The target is a bacterial protein containing a DUF2442 domain. Its binding site combines the N-terminal loop, a partly hydrophobic helical patch, and a loop leading into an acidic helix.

Target sequence: MWDMNDVCKIECRGAYSYWIQFDDGHCGEVDFSSYLGKGPVFEPLKELGFFKQAIIDGGTIAWPNGADIAPETLYEELEEPVSRVAEEPPEYNAGSGK

Starting binder, a 125-residue nanobody: QVQLVESGGGSVQAGGSLRLSCAASGNISDIRILGWFRQGPGKEREGVASIRRRSGSTYYTDSVKGRFTISQDNAKNTIYLQMNSLKPEDTAMYFCAGLAFYFDSLGRDKTEDYWGRGTQVTVSS

Backbone model:
Amino acid sequence: MWDMNDVCKIECRGAYSYWIQFDDGHCGEVDFSSYLGKGPVFEPLKELGFFKQAIIDGGTIAWPNGADIAPETLYEELEEPVSRVAEEPPEYNAGSGK
Amino acid sequence: QVQLVESGGGSVQAGGSLRLSCAASGNISDIRILGWFRQGPGKEREGVASIRRRSGSTYYTDSVKGRFTISQDNAKNTIYLQMNSLKPEDTAMYFCAGLAFYFDSLGRDKTEDYWGRGTQVTVSS
Repeated sequence: MWDMNDVCKIECRGAYSYWIQFDDGHCGEVDFSSYLGKGPVFEPLKELGFFKQAIIDGGTIAWPNGADIAPETLYEELEEPVSRVAEEPPEYNAGSGK
Repeated sequence: QVQLVESGGGSVQAGGSLRLSCAASGNISDIRILGWFRQGPGKEREGVASIRRRSGSTYYTDSVKGRFTISQDNAKNTIYLQMNSLKPEDTAMYFCAGLAFYFDSLGRDKTEDYWGRGTQVTVSS
């Protein structure tokens, strides 16, 4: 079994963006706008009211229609290149959002 | 269609060293993590070390930290496990493994595991 990290905290940061923190402290801001074209499961995310309803389920971000993203995919996105959208936002500087 | 082929196993005295290799071939573009698992006599299979292909970030289980080093050669699609200061408890069948993740045609995020056949490492006291 692979030793994978789980998402332990999420915070919506505006249109199509969430700040995400993993249980090892790795964190940053993820822009989900590119996911709107990946398939029908992500189409409801176009509605920002629906986008804001994400929760943590199964160790990752998930939406009420069952849309989710594997924690491995999110972790890789935050590793490199370091996300430049997620500087240190005023309220969320745990884990030094690089 | 993915193949993971291990080599470099064998028998060695305690305190010795071995270097394992795993060559990956086939449709491997979606494999994002490569690593080593082992299964000792009467034990469950456990993770040993892994490396993220894109970032080079490594993970090691506690019992091998400071003794084992994982590395990669992306031009050859090969990972290595340098095993130093070997102990009898390191005796196991060592398996190369790969974790792929990709989006399917419906946009769903999918993961798949790939496994080699394993190579035996035996450390005698």

Numbering is sequential along each chain, not an antibody scheme. Every structure and binding outcome here is computed rather than measured.

Initially, binder Ile33, Phe37, Ala97 and Leu99 surround target Trp2, while Arg32 and Arg54 pair with target Glu76. Each candidate edits the incumbent, the best binder so far, within its binding loops, CDR1 to CDR3.

## Candidate 1

Is glutamate in place of Asp113 likely to strengthen binding?

Prediction: No, it probably weakens it.

In CDR3, Asp113 hydrogen-bonds to target Trp2. Glutamate keeps the charge with longer reach, but no reliable complex emerges to explain the setback.

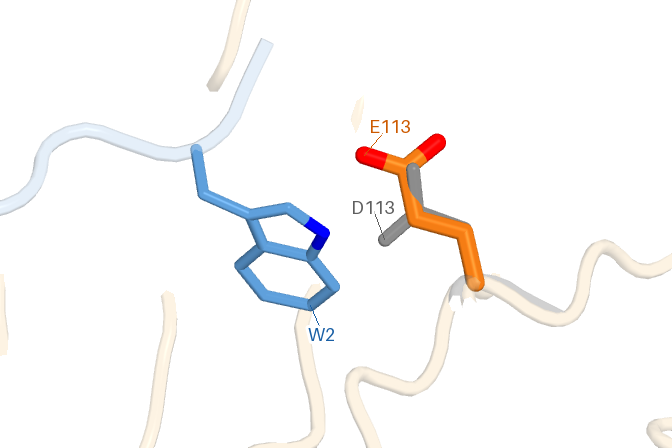
Glutamate in place of Asp113, overlaid on the incumbent's pose near target Trp2, with the old side chain gray, the new orange and the target blue. Each close-up shows one of several predicted models, with close polar atoms joined by dashes; a bond that most other predictions lack is treated as absent in the text.

## Candidate 2

Does leucine in place of Arg32 raise, lower or preserve binding?

Prediction: Lowers it.

Leucine cannot reproduce this CDR1 arginine's salt bridge to target Glu76. That may matter when nothing else changes, though the variant's placement is uncertain.

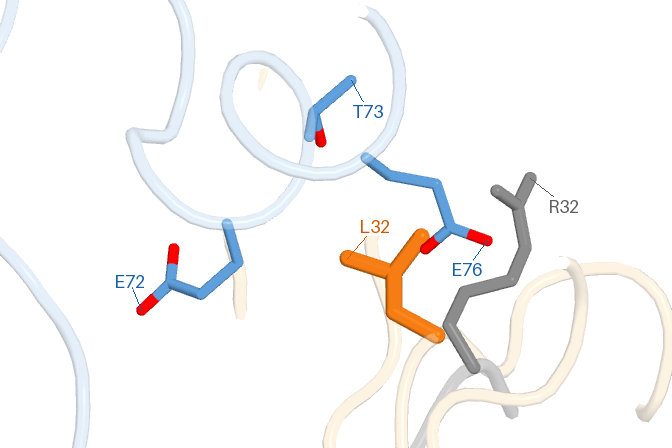
Leucine in place of Arg32, near target Glu72, Thr73 and Glu76.

## Candidate 3

Is it gain, loss or neutral with tyrosine in place of Leu106, asparagine of Asp109, lysine of Thr111 and glutamate of Asp113?

Prediction: Gain. All four CDR3 edits carry forward.

Where leucine only grazes the surface, Tyr106 rests against target Pro40 and Val41, hydrogen-bonding backbone to backbone with Val41. Asn109 trades a hydrogen bond to target Thr73 for bonds to Asp68, plausibly easier without a negative charge. Lys111 adds a salt bridge to target Glu72, and Glu113, unfavorable alone, retains the Trp2 bond. No single edit can claim the credit.

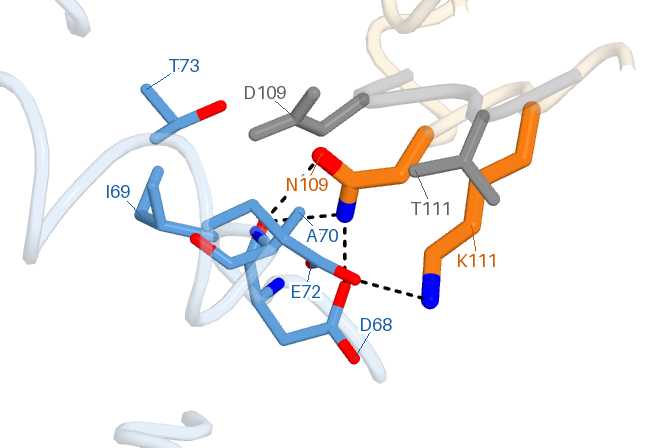
Asparagine in place of Asp109 and lysine of Thr111, near target Asp68, Ala70 and Glu72.

## Candidate 4

Is binding likely to strengthen with phenylalanine in place of Ile33, threonine of both Arg52 and Ala97, and asparagine of Lys111?

Prediction: No, it probably weakens greatly.

In the incumbent, Ile33 and Ala97 touch target Trp2, Arg52 meets target Tyr75, and Lys111 pairs with target Glu72. Crowding the tryptophan and removing positive charges could both hurt, but no dependable structure results.

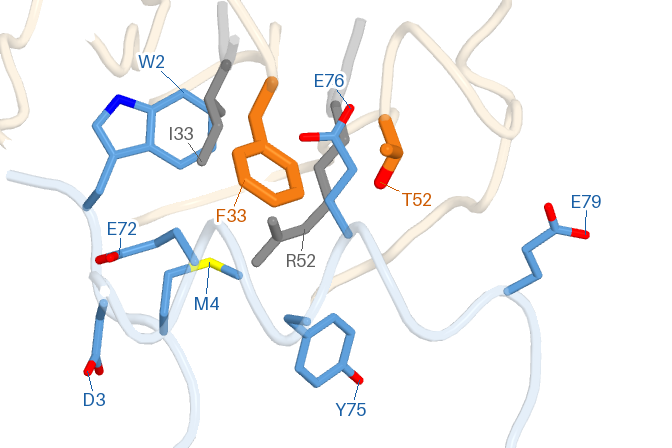
Phenylalanine in place of Ile33 and threonine of Arg52, near target Trp2 and Tyr75.

## Candidate 5

Does binding rise, fall or hold with methionine in place of Leu99, asparagine of Phe101, tryptophan of Tyr106 and valine of Asn109?

Prediction: It falls sharply.

These CDR3 positions normally meet target Trp2, Glu72, Pro40 and Asp68, respectively. The new arrangement is unresolved, though valine's side chain cannot hydrogen-bond and asparagine offers less packing surface than phenylalanine.

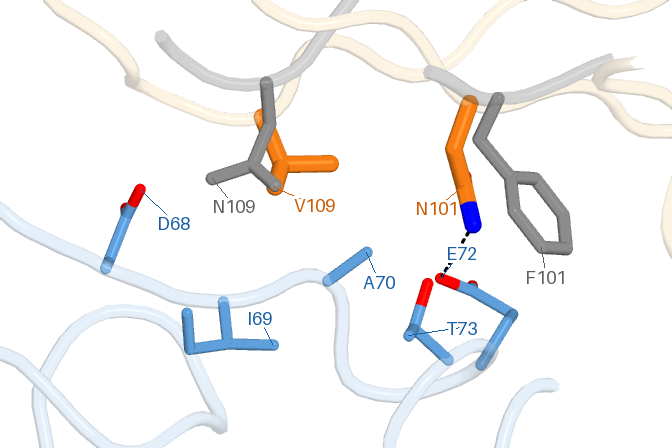
Valine in place of Asn109 and asparagine of Phe101, near target Asp68, Ala70 and Glu72.

## Candidate 6

Is leucine in place of Phe103 a gain, a loss or neutral?

Prediction: Neutral. The incumbent stays.

The CDR3 ring lies against target Tyr35, Phe42 and Ile69, whereas leucine leans on Lys38. One nonpolar contact surface apparently substitutes for another.

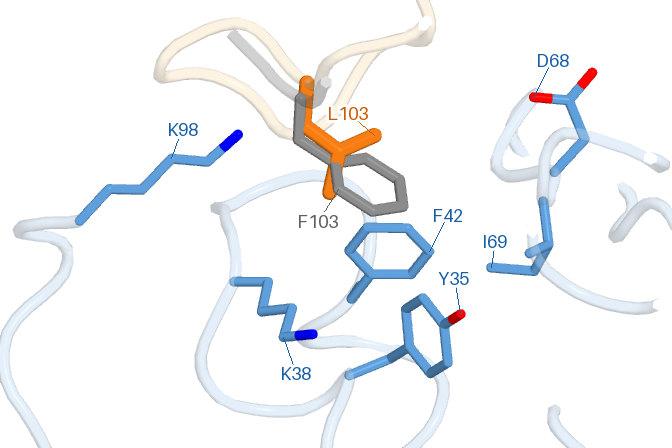
Leucine in place of Phe103, near target Tyr35, Lys38, Phe42 and Ile69.

## Candidate 7

Is stronger binding likely with leucine in place of both Arg32 and Phe103, methionine of Ile33 and valine of Gly98?

Prediction: Yes, likely. This becomes the incumbent.

Leu32 gives up the salt bridge to target Glu76 and touches Thr73. Met33 spans target Trp2 and Glu72, Leu103 nestles against target Tyr35, Lys38 and Phe42, and Val98 remains peripheral. Binder Ser55 also switches from target Glu79 to Glu76. Neither leucine helps alone, suggesting that the other edits or the combination matter.

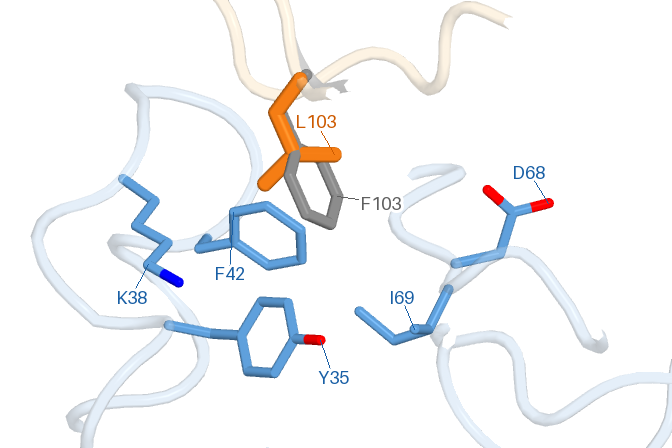
Leucine in place of Phe103, near target Tyr35, Lys38 and Phe42.

## Candidate 8

Does binding rise, fall or hold with isoleucine in place of Met33, glycine of Val98, leucine of Tyr106 and serine of Asn109?

Prediction: It falls sharply.

Ile33 loses target Glu72, and Leu106 loses packing against target Val41 while keeping the backbone bond. Ser109 still bonds to target Asp68 but releases Ile69 and Ala70. Position 98 stays marginal, so thinner packing at the other three is a plausible cause.

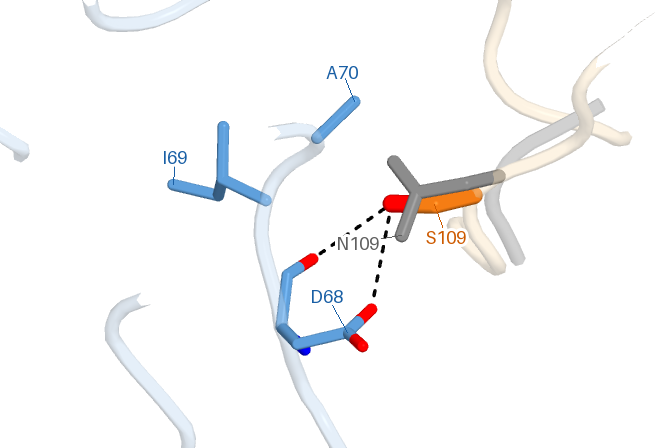
Serine in place of Asn109, near target Asp68, Ile69 and Ala70.

## Candidate 9

Is it gain, loss or neutral with leucine in place of both Gly35 and Tyr106, isoleucine of Ser55 and threonine of Ser105?

Prediction: A large loss.

Leu35 reaches target Trp2, but binder Met33, Ala97 and Leu99 all lose it, as though the added bulk displaces the ring. Ile55 sacrifices a hydrogen bond to target Glu76 for packing, Leu106 covers less of the target, and Thr105 stays at the edge.

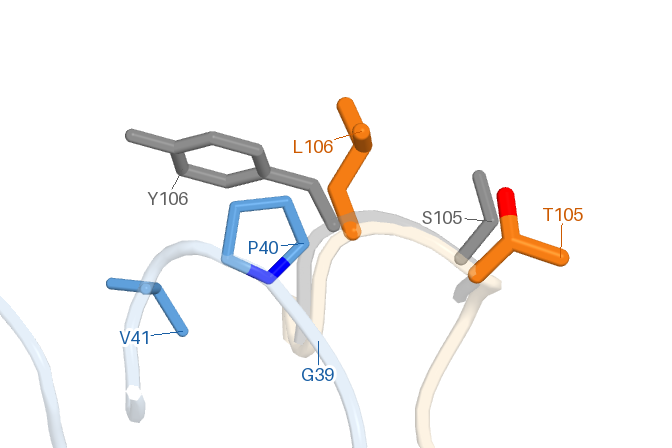
Leucine in place of Tyr106 and threonine of Ser105, near target Gly39, Pro40 and Val41.

## Candidate 10

Is glutamine in place of Lys110 likely to strengthen binding?

Prediction: No, probably neutral.

Neither residue makes lasting contact with the target from this CDR3 position, which may explain the indifference. Lysine stays.

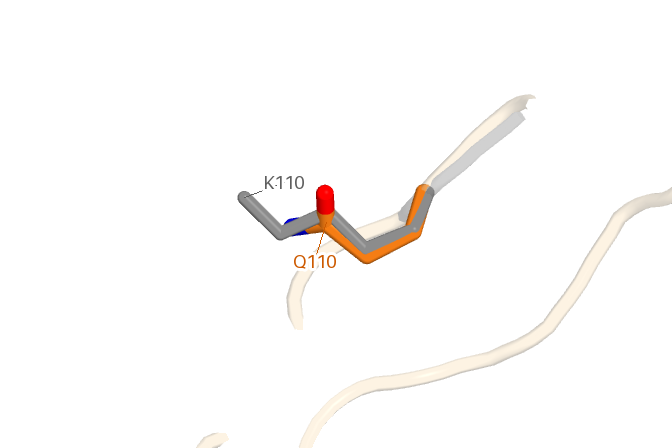
Glutamine in place of Lys110, with no target residue close enough to draw.

## Candidate 11

Does binding rise, fall or hold with isoleucine in place of both Arg52 and Leu99, valine of Tyr59 and arginine of Tyr106?

Prediction: It falls steeply.

The replaced residues touch target Asn5, Tyr75, Trp2, Asp3, Pro40 and Val41. Disturbing so much of the site may be excessive, but without a trustworthy complex the cause stays open.

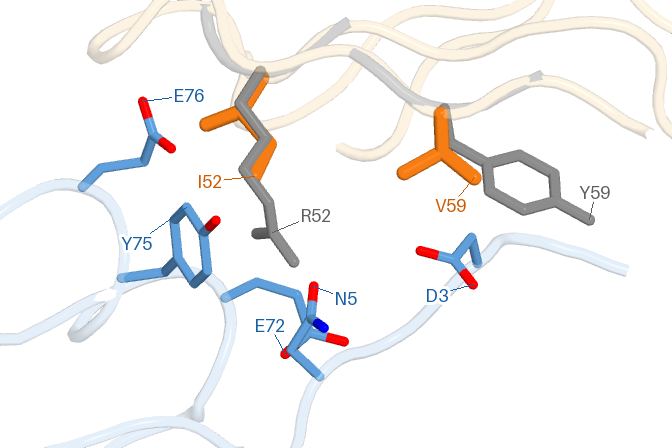
Isoleucine in place of Arg52 and valine of Tyr59, overlaid near target Asp3, Asn5 and Tyr75.

## Candidate 12

Is it gain, loss or neutral with phenylalanine in place of Leu34, threonine of Gly35, tyrosine of Phe101 and arginine of Tyr106?

Prediction: A large loss.

Leu34 and Gly35 border target Trp2, and Phe101 meets target Ala70 and Glu72. All three grow, while arginine brings charge toward nonpolar target Pro40 and Val41. Either effect could hurt; the new geometry is uncertain.

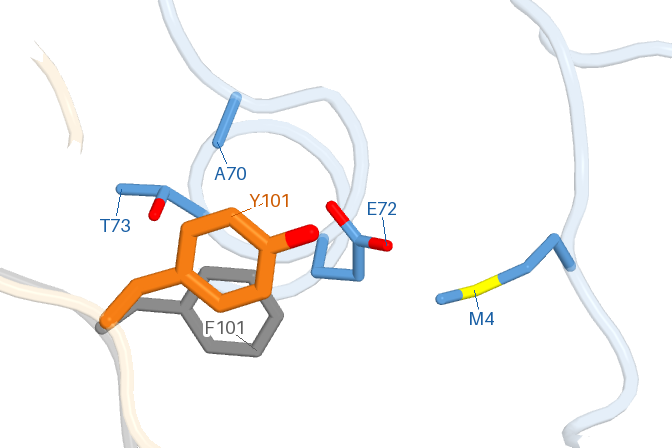
Tyrosine in place of Phe101, overlaid near target Ala70 and Glu72.

## Candidate 13

Is stronger binding likely with lysine in place of Ser50, phenylalanine of Tyr59, serine of Leu99 and proline of Asn109?

Prediction: No, it probably weakens greatly.

Ser50 and Leu99 flank target Trp2, where charge or reduced packing seems unsuitable. Position 59 loses its hydroxyl near target Asp3, and proline cannot donate Asn109's hydrogen bonds. No convincing complex is available to test these explanations.

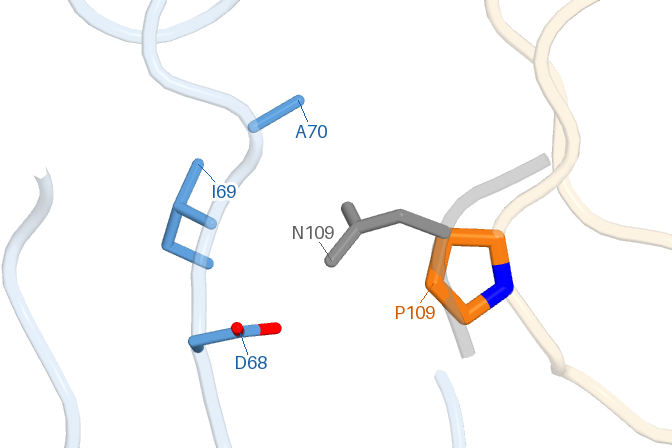
Proline in place of Asn109, overlaid near target Asp68, Ile69 and Ala70.

## Candidate 14

Does aspartate in place of Arg52 raise, lower or preserve binding?

Prediction: Lowers it greatly.

This CDR2 arginine hydrogen-bonds to target Asn5 and lies against Tyr75 and Glu76. The variant cannot be placed reliably, but short, negative aspartate probably lacks the reach and is repelled by the acidic surface.

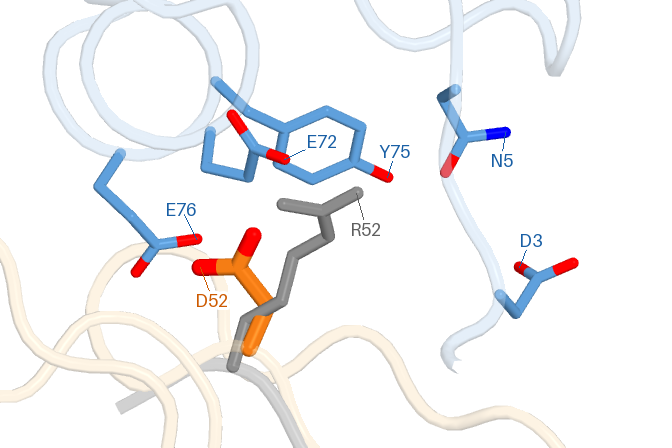
Aspartate in place of Arg52, overlaid near target Asn5, Tyr75 and Glu76.

## Candidate 15

Is it gain, loss or neutral with phenylalanine in place of Arg54, asparagine of Ser57, histidine of Tyr59 and leucine of Asn109?

Prediction: A large loss.

The three CDR2 positions sit by target Glu76, Tyr75 and Asp3, respectively. Leucine cannot supply asparagine's side-chain hydrogen bonds at target Asp68, which is one possible cause, although the complex is unresolved.

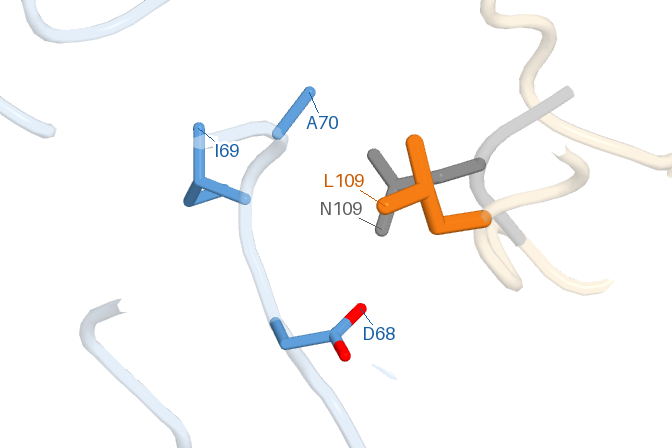
Leucine in place of Asn109, near target Asp68, Ile69 and Ala70.

## Candidate 16

Is stronger binding likely with tyrosine in place of Leu103, threonine of both Asp104 and Tyr106, and phenylalanine of Glu113?

Prediction: No, it probably weakens greatly.

Asp104 is peripheral, but Leu103 and Tyr106 cover the patch around target Val41 and Phe42. Reshaping that cover and removing Glu113's hydrogen bond to target Trp2 may explain why no clear binding mode emerges.

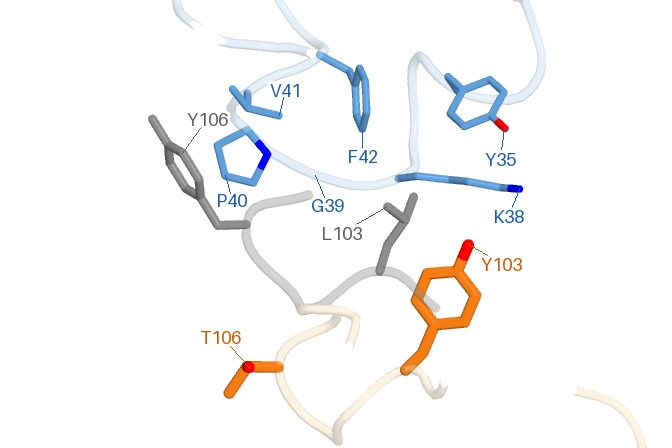
Tyrosine in place of Leu103 and threonine of Tyr106, overlaid near target Tyr35, Pro40, Val41 and Phe42.

## Candidate 17

Does tyrosine in place of Phe101 raise, lower or preserve binding?

Prediction: Lowers it.

Tyrosine keeps the packing against target Ala70 and Glu72 and adds a hydrogen bond to Glu72, while binder Ser55 loses one to target Glu76. The new bond may not repay the cost of taking a hydroxyl out of water.

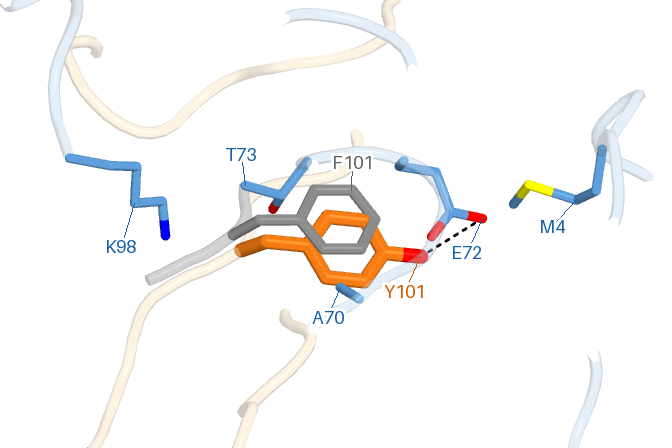
Tyrosine in place of Phe101, with the incumbent overlaid on the new pose near target Ala70 and Glu72.

## Candidate 18

Is it gain, loss or neutral with methionine in place of Gly35, lysine of both Arg54 and Tyr59, and arginine of Val98?

Prediction: Loss.

Met35 touches target Met1, while binder Met33 and Ala97 lose target Trp2, again suggesting crowding. The lysines only skim target Glu76 and Asp3, and Arg98 finds no stable partner. A new salt bridge from Arg52 to target Glu76 apparently cannot compensate.

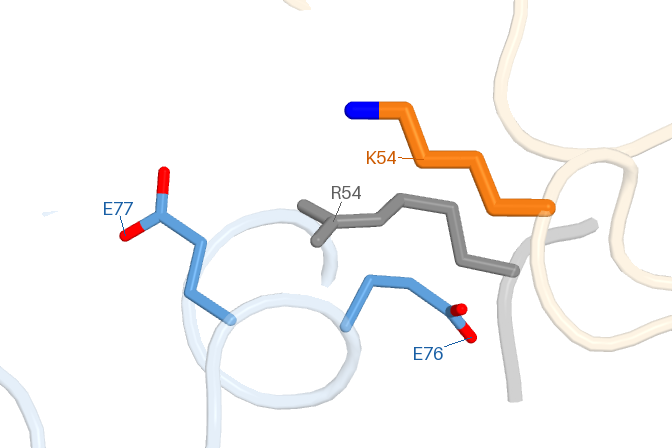
Lysine in place of Arg54, near target Glu76 and Glu77.

## Candidate 19

Is tryptophan in place of Arg54 likely to strengthen binding?

Prediction: Yes, likely. The edit is kept.

Tryptophan retains the packing and its own backbone's hydrogen bond to target Glu76, losing arginine's bond to that residue's backbone. A broad, rigid ring may pack better, though the contacts alone do not explain the gain.

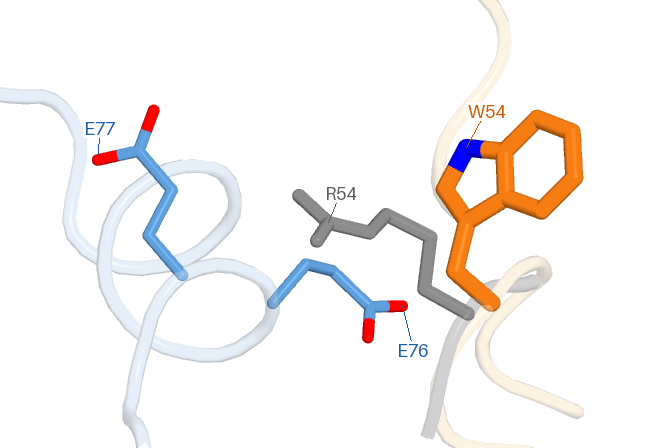
Tryptophan in place of Arg54, near target Glu76 and Glu77.

## What the target wants

The best design is candidate 19, which inherits the edits of candidates 3 and 7 and is predicted to bind far better than the start.

Final sequence: QVQLVESGGGSVQAGGSLRLSCAASGNISDILMLGWFRQGPGKEREGVASIRRWSGSTYYTDSVKGRFTISQDNAKNTIYLQMNSLKPEDTAMYFCAVLAFYLDSYGRNKKEEYWGRGTQVTVSS

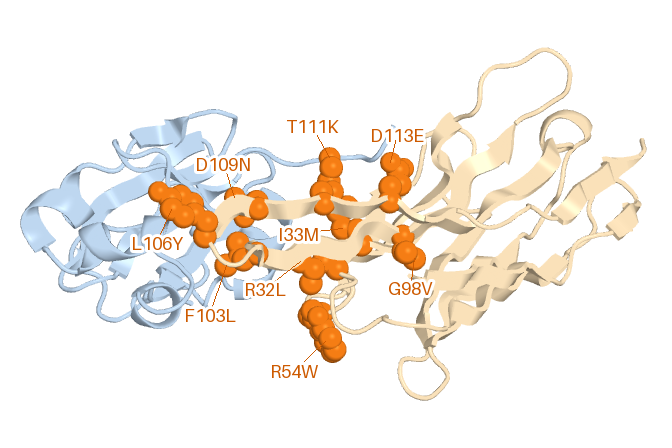
The final complex, target pale blue and binder pale orange, with side chains that differ from the start as orange spheres.

The predictions favor a snug, largely nonpolar pocket for target Trp2, built from binder Met33, Phe37, Ser50, Ala97 and Leu99, with Glu113 hydrogen-bonding and Gly35 apparently leaving room. In CDR3, they favor leucine or phenylalanine at 103, Tyr106 over target Pro40 and Val41, and neutral, polar Asn109 against target Asp68 to Ala70. Most of these preferences rest on combined edits.

Single edits speak more directly along the acidic helix, favoring long, positive Arg52 over aspartate, aromatic Trp54 over arginine, and Phe101 over tyrosine. The predictions argue against negative charge at binder position 52 and a hydroxyl at 101 and, more tentatively, against bulk at 35, nonpolar residues at 109 and giving up the tyrosine at 106.